The starting design is an 84-residue minibinder that lays its first helix across a bacterial DUF4440 domain-containing protein, with its second helix adding contacts alongside. All structures and outcomes described here are computed predictions, with no affinity measurements behind them.

Target sequence: MDMKKVLDDFDAAYNEAFDRGDAAGCAAFFTEDVLLMAPGEPMTRGRKAFEDAYRSRMEASTGGTHSNALVEYGVDGDLAYQVGTFAISGSDSPEQGKFVNVLKRQADGTWKVAVSIFNGDRP

Starting binder sequence: SSKYIDAKVTFTDKDGKEHTGVTNNPEAQTPFALIVRYAARNIENLIDDGMTDEEIKEKFKERMEKVAEKKGMKADVEVKVKDR

Predicted complex (target, then binder):
């Protein structure tokens, strides 16, 4: 299995959903019980909470283009991790930051994010 | 010093039902609470040395009114700009 290609394709598909403002489409890349650690907020659990937060973020801004770069990854069986940087450009709320995801392989062979933490870089 | 937005926004639909968000309650997880907090953070990230408090307030108010319009609602915005 070429895990780098798997993660690159995963990230590209996520970015496409993000760029069209599709909060539900973004949430589909996460497990039902995902743990999310967003900056300045308590930890939340659940794909629904994730979707609501992302929809609210999208509605609170004028959109933008999401990009990322993979810095490091690893895989062991049905568990994987990725470390990366992200940027949102072309919006009224541009941002740069970094993230760590833990991914789990699903019964259908696809990968979903089970744990996600991110924060923006400081000026 | 860093400026920040302290706000309360009430969205009212055609039937008169109200939904409120405030910037100072990070535990609130309703869509309206999240929208208000994220919009405030977004505007705070755009603040530069040339912006007055009134310009910041107006930009936040305009953003909330645009959100409300897209949802078919009206927004009542109570906003202050504070220094950290």
């Amino acid at each position: 299995m070429d895990m780098k290609k798997v993660l690159d394709d995963f990230d590209a598909a996520y970015n496409e959903a993000f760029d069209r403002g599709d909060a539900a489409g973004c949430a589909a890349f996460f497990t039902e019980d995902v743990l999310l650690m967003a900056p300045g907020e308590p930890m939340t659990r659940g794909r629904k909470a994730f979707e609501d937060a992302y929809r609210s973020r999208m509605e609170a801004s004028t959109g933008g283009t999401h990009s990322n770069a993979l810095v490091e990854y690893g895989v062991d069986g049905d568990l994987a991790y990725q470390v990366g940087t992200f940027a949102i450009s072309g919006s009224d709320s541009p941002e740069q930051g970094k993230f760590v995801n833990v991914l789990k392989r699903q019964a259908d062979g696809t990968w979903k994010v089970a744990v996600s933490i991110f924060n923006g870089d400081r000026p | 010093s860093s400026k920040y937005i302290d706000a309360k926004v009430t969205f009212t639909d055609k039937d008169g039902k109200e939904h409120t968000g405030v910037t100072n309650n990070p535990e609130a997880q309703t869509p309206f609470a999240l929208i208000v907090r994220y919009a405030a953070r977004n505007i705070e990230n755009l603040i530069d040395d040339g912006m007055t408090d009134e310009e910041i307030k107006e930009k936040f108010k305009e953003r909330m009114e645009k959100v409300a319009e897209k949802k078919g609602m009206k927004a009542d915005v109570e906003v202050k700009v504070k220094d950290r």

On the binder's first helix, L34, I35 and Y38 rest against a target helix bearing S56, R57, E59 and A60, and Y38 also hydrogen bonds to target E41. Farther along, binder N42 and L46 meet a target loop at S93 and P94, while binder R41 sits near the like charge of target R57. From the binder's second helix, R63 hydrogen bonds to the backbone of target A60, and K71 forms a salt bridge with target E59.

The mutation A39->E, in the binder's first helix, is predicted to weaken binding. The alanine only grazes target A60, and with glutamate there the binder cannot be placed reliably. A likely reason is that this spot has little room for a longer, charged side chain. Alanine stays.

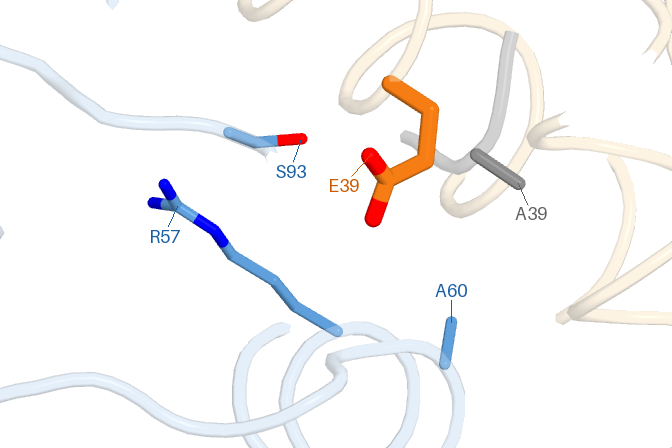
A39->E beside target R57, A60 and S93, with the old side chain in gray, the new one in orange and target residues in blue. In every panel, a dashed line is a polar contact in that particular model; the text counts only contacts that most of the models share.

One turn along the helix, N42->D is predicted to strengthen binding, and this variant becomes the best design so far. Asparagine hydrogen bonds to target S93. Aspartate gives up that bond but still lies against the serine, which binder L46 now touches too. The two side chains are nearly the same size, so the benefit may come from placing a negative charge in the neighborhood of target R57.

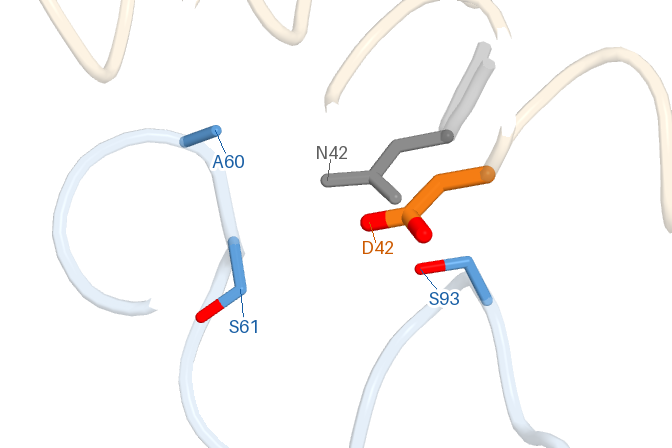
N42->D with target A60, S61 and S93.

In the second helix, K71->Y is predicted to weaken binding relative to the best design so far. Tyrosine can lean on target E59 but cannot replace the lysine's salt bridge. Binder K70 takes over that pairing and binder R37 pairs with target E41, while binder Y38 loses its hydrogen bond. The new pairs apparently do not make up for the losses, and lysine is retained.

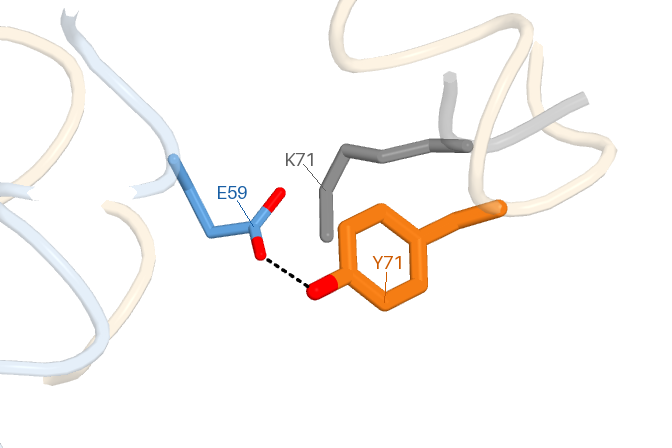
K71->Y next to target E59.

With Y38->D, in the first helix, binding is predicted to weaken greatly. The tyrosine spans target E41, S56 and R57, whereas the aspartate variant has no dependable bound arrangement. Removing the ring probably takes away a broad packing surface, and the new negative charge may also repel target E41. The mutation is dropped.

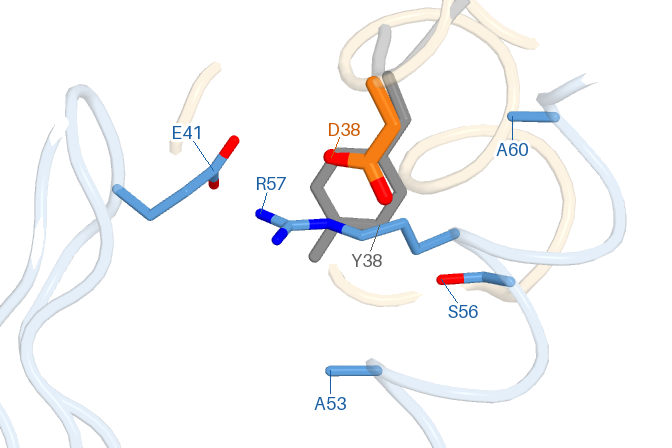
Y38->D among target E41, A53, S56, R57 and A60.

The loop mutation P26->I is predicted to strengthen binding and is carried forward. Proline makes no lasting contact here, but isoleucine reaches target P42, whose nonpolar ring is a natural partner for a branched hydrocarbon. A salt bridge also appears between binder D42 and target R57, so the gain may reflect both added packing and better seating of the helix.

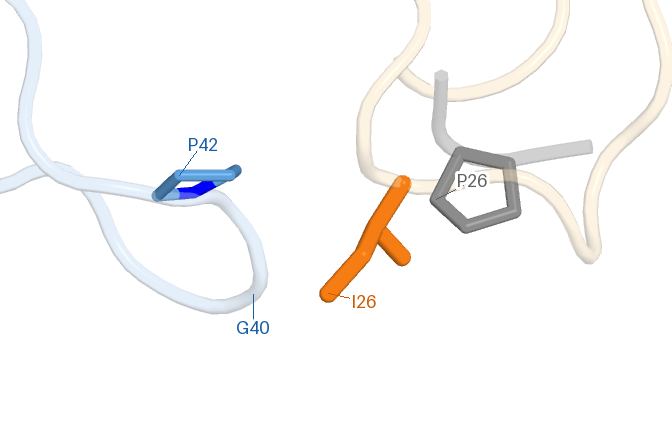
P26->I near target G40 and P42.

In another binder loop, K14->E leaves predicted binding about the same. Neither lysine nor glutamate engages the target. Binder R41 is no longer close to target R57, but separating those like charges brings no evident benefit, and the mutation is not kept.

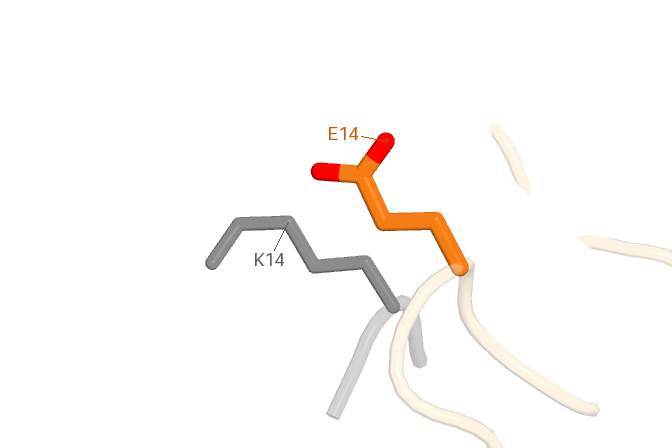
K14->E, with no target residue near enough to be drawn.

Combining Q29->T in a loop, P31->W in the first helix and K71->Y in the second is predicted to weaken binding sharply. Beforehand, binder Q29 brushes target P42 and T44, binder P31 brushes target S56, and binder K71 pairs with target E59. Afterward, the binder's placement is uncertain. The tyrosine is already unfavorable alone, and a bulky tryptophan could crowd the target helix, but the share of each mutation is unknown. None is adopted.

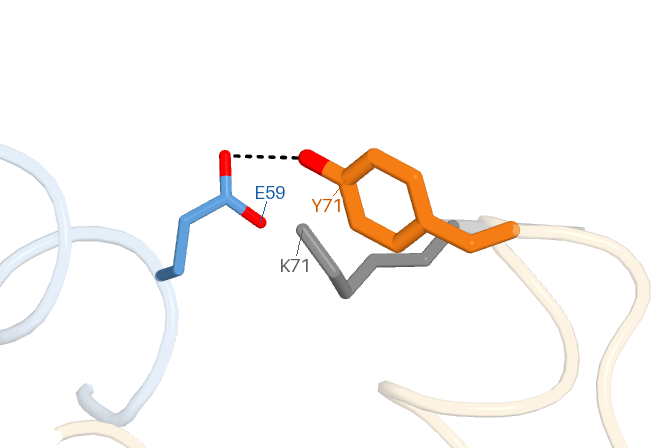
K71->Y, one of this variant's mutations, with target E59.

A variant carrying E27->R in a loop, with R37->E and A39->V in the first helix, is predicted to weaken binding. Binder positions 27 and 37 lose their light touches on target P42 and E41, respectively. Valine packs against target A60, but binder R63 loses its hydrogen bond to that residue's backbone, and binder L46 leaves target S93. New contacts from binder Q29 to target P42 and from binder P31 to target S56 do not compensate. Valine may displace binder R63, or glutamate may repel target E41; the combination cannot distinguish these, and it is set aside.

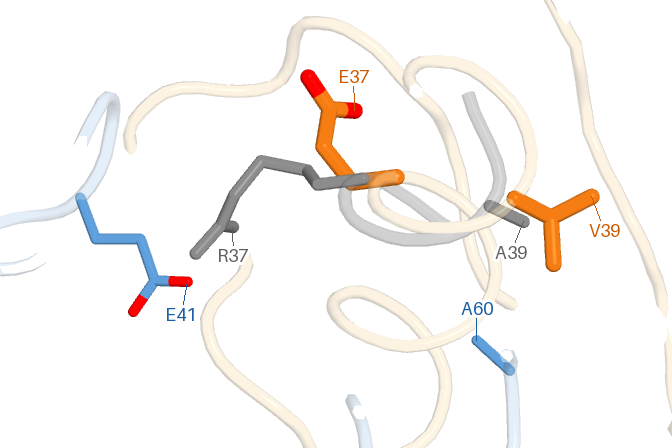
A39->V and R37->E with target E41 and A60.

The loop mutation A28->D is predicted to strengthen binding and joins the best design so far. Neither residue contacts the target steadily, so the effect seems indirect. Binder Q29 gains a hydrogen bond and binder R37 a salt bridge to target E41, which gives up its hydrogen bond with binder Y38. The backbone of binder P31 also bonds to target S56. Aspartate may favor a loop shape that presents its neighbors better.

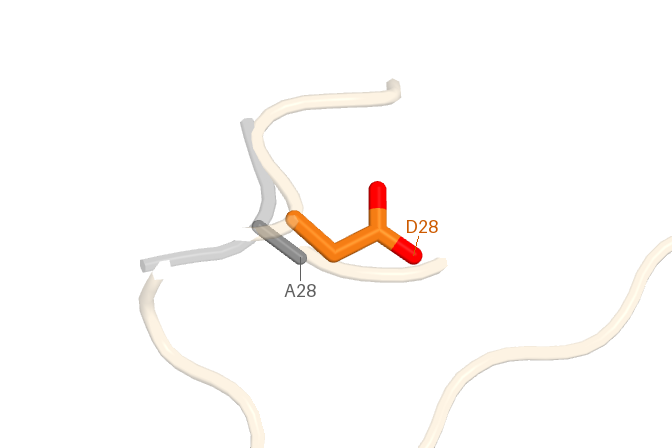
A28->D, with no target residue close enough to show.

D48->N, in the loop after the first helix, makes no appreciable difference to predicted binding. Neither side chain holds a contact with the target, which suggests that this charge matters little to the interface. Aspartate remains.

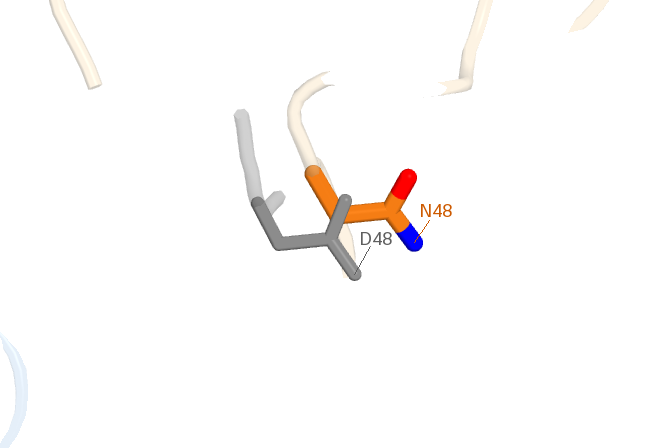
D48->N, with no target residue within drawing range.

Back in the first helix, A39->W is predicted to weaken binding severely. Alanine's slight contact with target A60 gives way to a complex that cannot be modelled with confidence, and the mutation is discarded. Glutamate, tryptophan and, in combination, valine have all fared worse here, which points to a tight space best filled by a small residue.

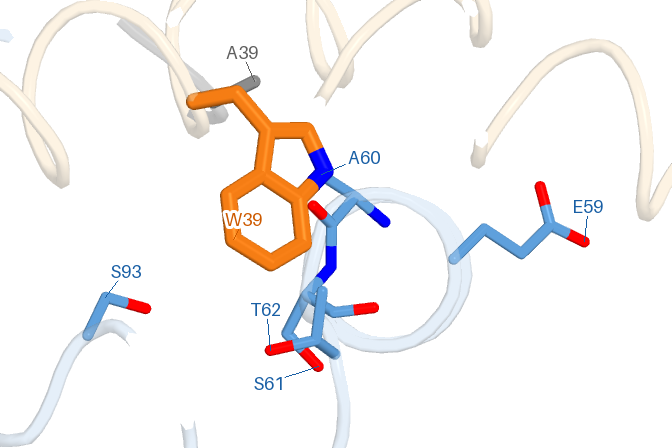
A39->W laid onto the earlier design's pose, with target E59, A60, S61, T62 and S93.

With K8->R in the first strand, K14->E in a loop and K57->Q in the second helix, predicted binding is essentially unchanged. None of these binder positions keeps a contact with the target before or after, which may be why they tolerate the substitutions. The best design so far stays as it is.

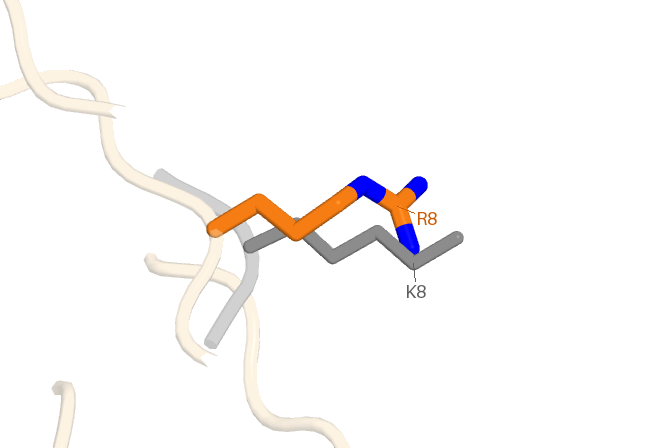
K8->R, with no target residue near enough to appear.

Together, L46->F in the first helix and R63->E and V67->I in the second are predicted to weaken binding greatly. In the best design so far, binder L46 rests on target S93 and binder V67 on target A60. Binder R63 by now hydrogen bonds to target S93 and the A60 backbone, lies along target T62 and pairs with target D92. The variant has no trustworthy placement and is not kept. A glutamate facing target D92 is a plausible cause, although the two enlarged nonpolar residues may contribute.

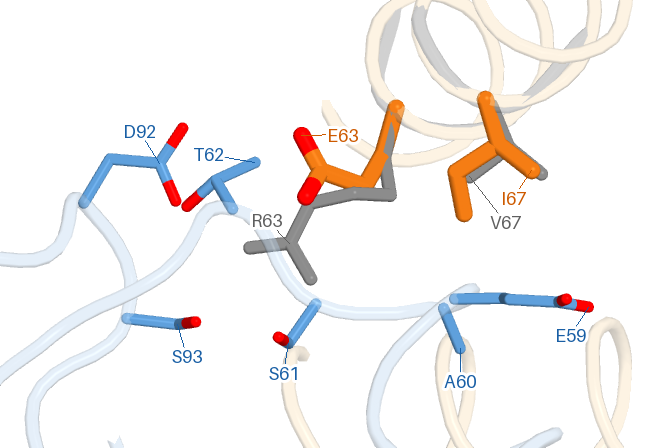
R63->E and V67->I laid onto the earlier design's pose, with target E59, A60, S61, T62, D92 and S93.

A variant joining K8->R in the first strand, Q29->K in a loop and K61->E in the second helix is predicted to strengthen binding, and all three mutations are carried forward. Binder positions 8 and 61 have no lasting target contact in either form. At position 29, glutamine's hydrogen bond to target E41 is exchanged for lysine's light touch on target M43 and T44. These contacts do not explain the gain, and no single mutation can be credited.

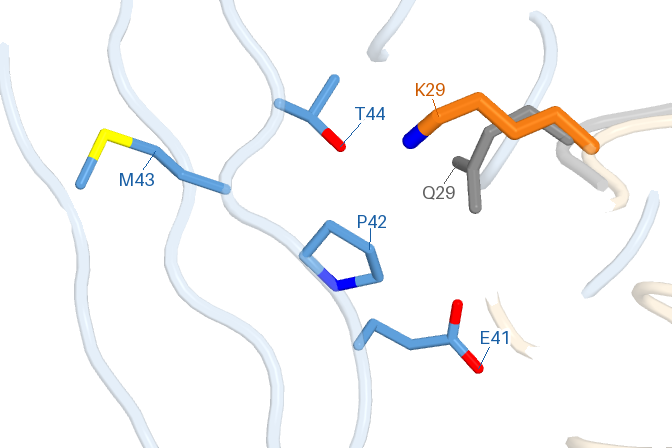
Q29->K near target E41, P42, M43 and T44.

R63->T, in the second helix, is predicted to weaken binding by a wide margin. Arginine ties together target A60, T62, D92 and S93, despite lying near the positive charge of target R57. The short, neutral threonine only skims target A60. Binder R41, L46 and I47 also lose contacts with target P39, S93 and R122, respectively, suggesting that the arginine helps seat this whole end of the interface. Arginine is retained.

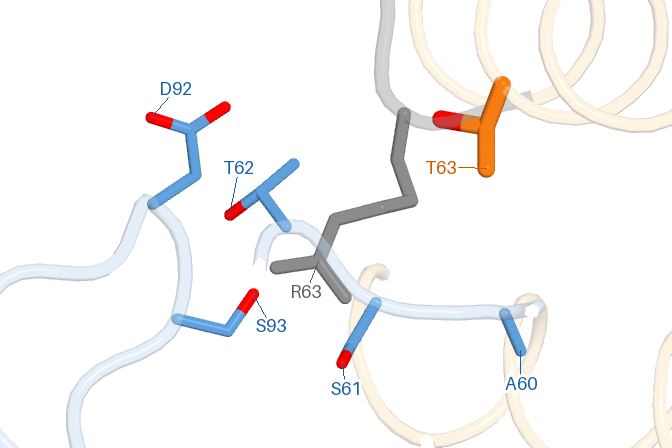
R63->T with target A60, S61, T62, D92 and S93.

When D42->E lengthens a first-helix side chain by one carbon, binding is predicted to weaken greatly. Glutamate lies against target S61 and S93 but lacks aspartate's salt bridge to target R57. Binder R41 no longer rests on target P39, and the backbone of binder I47 loses its bond to target R122. Since the charge is unchanged, the extra length probably misplaces it and nudges the helix. Aspartate stays.

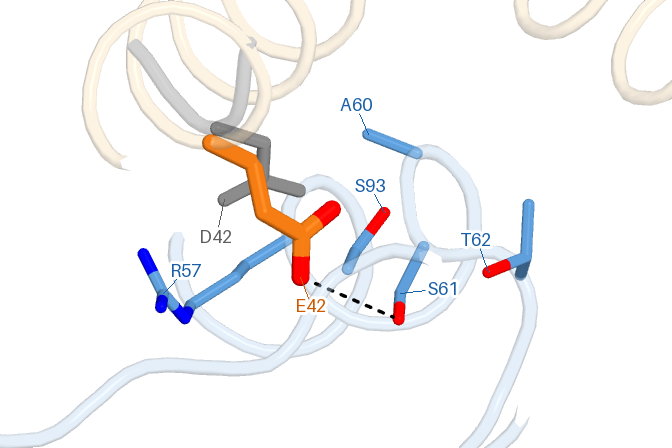
D42->E among target R57, A60, S61, T62 and S93.

Also in the first helix, Y38->R is predicted to weaken binding and is not adopted. Arginine packs against target R57 and A60 and pairs with target E95, but it gives up tyrosine's packing on target E41 and S56 and brings a like charge beside R57. Binder D42 loses its salt bridge, binder P31 its bond to target S56, and binder L34 shifts from target S56 to D52. The penalty is milder than with aspartate, perhaps because a long side chain preserves some packing.

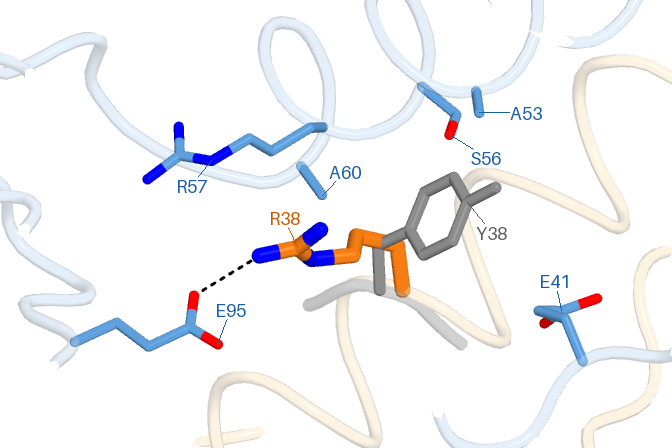
Y38->R with target E41, A53, S56, R57, A60 and E95.

In the second helix, R63->K is predicted to weaken binding sharply, so arginine remains. Lysine keeps the salt bridge to target D92 and the hydrogen bonds to target S93 and the A60 backbone. It loses the packing on target T62, and binder K66 no longer pairs with target D92. These modest changes only partly explain so large a drop. Arginine's broad, flat guanidinium group may hold several partners at once with better geometry than lysine's single amino group.

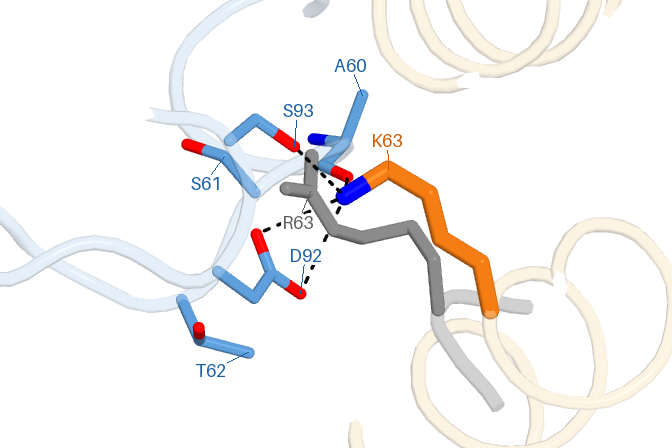
R63->K with target A60, S61, T62, D92 and S93.

The best design overall carries K8->R, P26->I, A28->D, Q29->K, N42->D and K61->E. It is predicted to bind far better than the starting design, and its interface is modelled with confidence.

Final binder sequence: SSKYIDARVTFTDKDGKEHTGVTNNIEDKTPFALIVRYAARDIENLIDDGMTDEEIKEKFEERMEKVAEKKGMKADVEVKVKDR

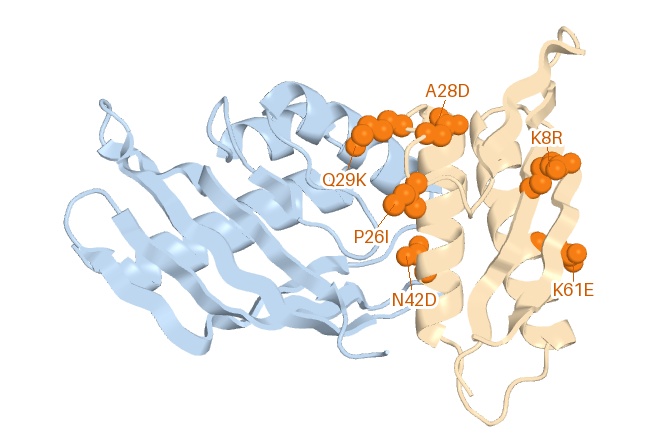
The whole final complex, with the target in pale blue, the binder in pale orange and side chains that differ from the start as orange spheres.

Against this target, the predictions favor a binder helix with nonpolar L34 and I35 and aromatic Y38 on the target helix around S56 to A60, and a small alanine at position 39. Two charged binder positions depend on shape as well as sign: aspartate at 42, which pairs with target R57, and arginine at 63, which links target A60, T62, D92 and S93. Around this center, the favored design has positive K71 and R37 facing target E59 and E41, nonpolar I26 on target P42, and a loop aspartate at 28 that seems to help indirectly.

The predictions argue against enlarging binder position 39, trading the ring at 38 for a charge, or giving up the salt bridge at 71. They also disfavor swaps that look conservative, namely glutamate at 42 and lysine at 63. Binder positions 14, 48 and 57, which make no steady target contact, appear to leave more freedom.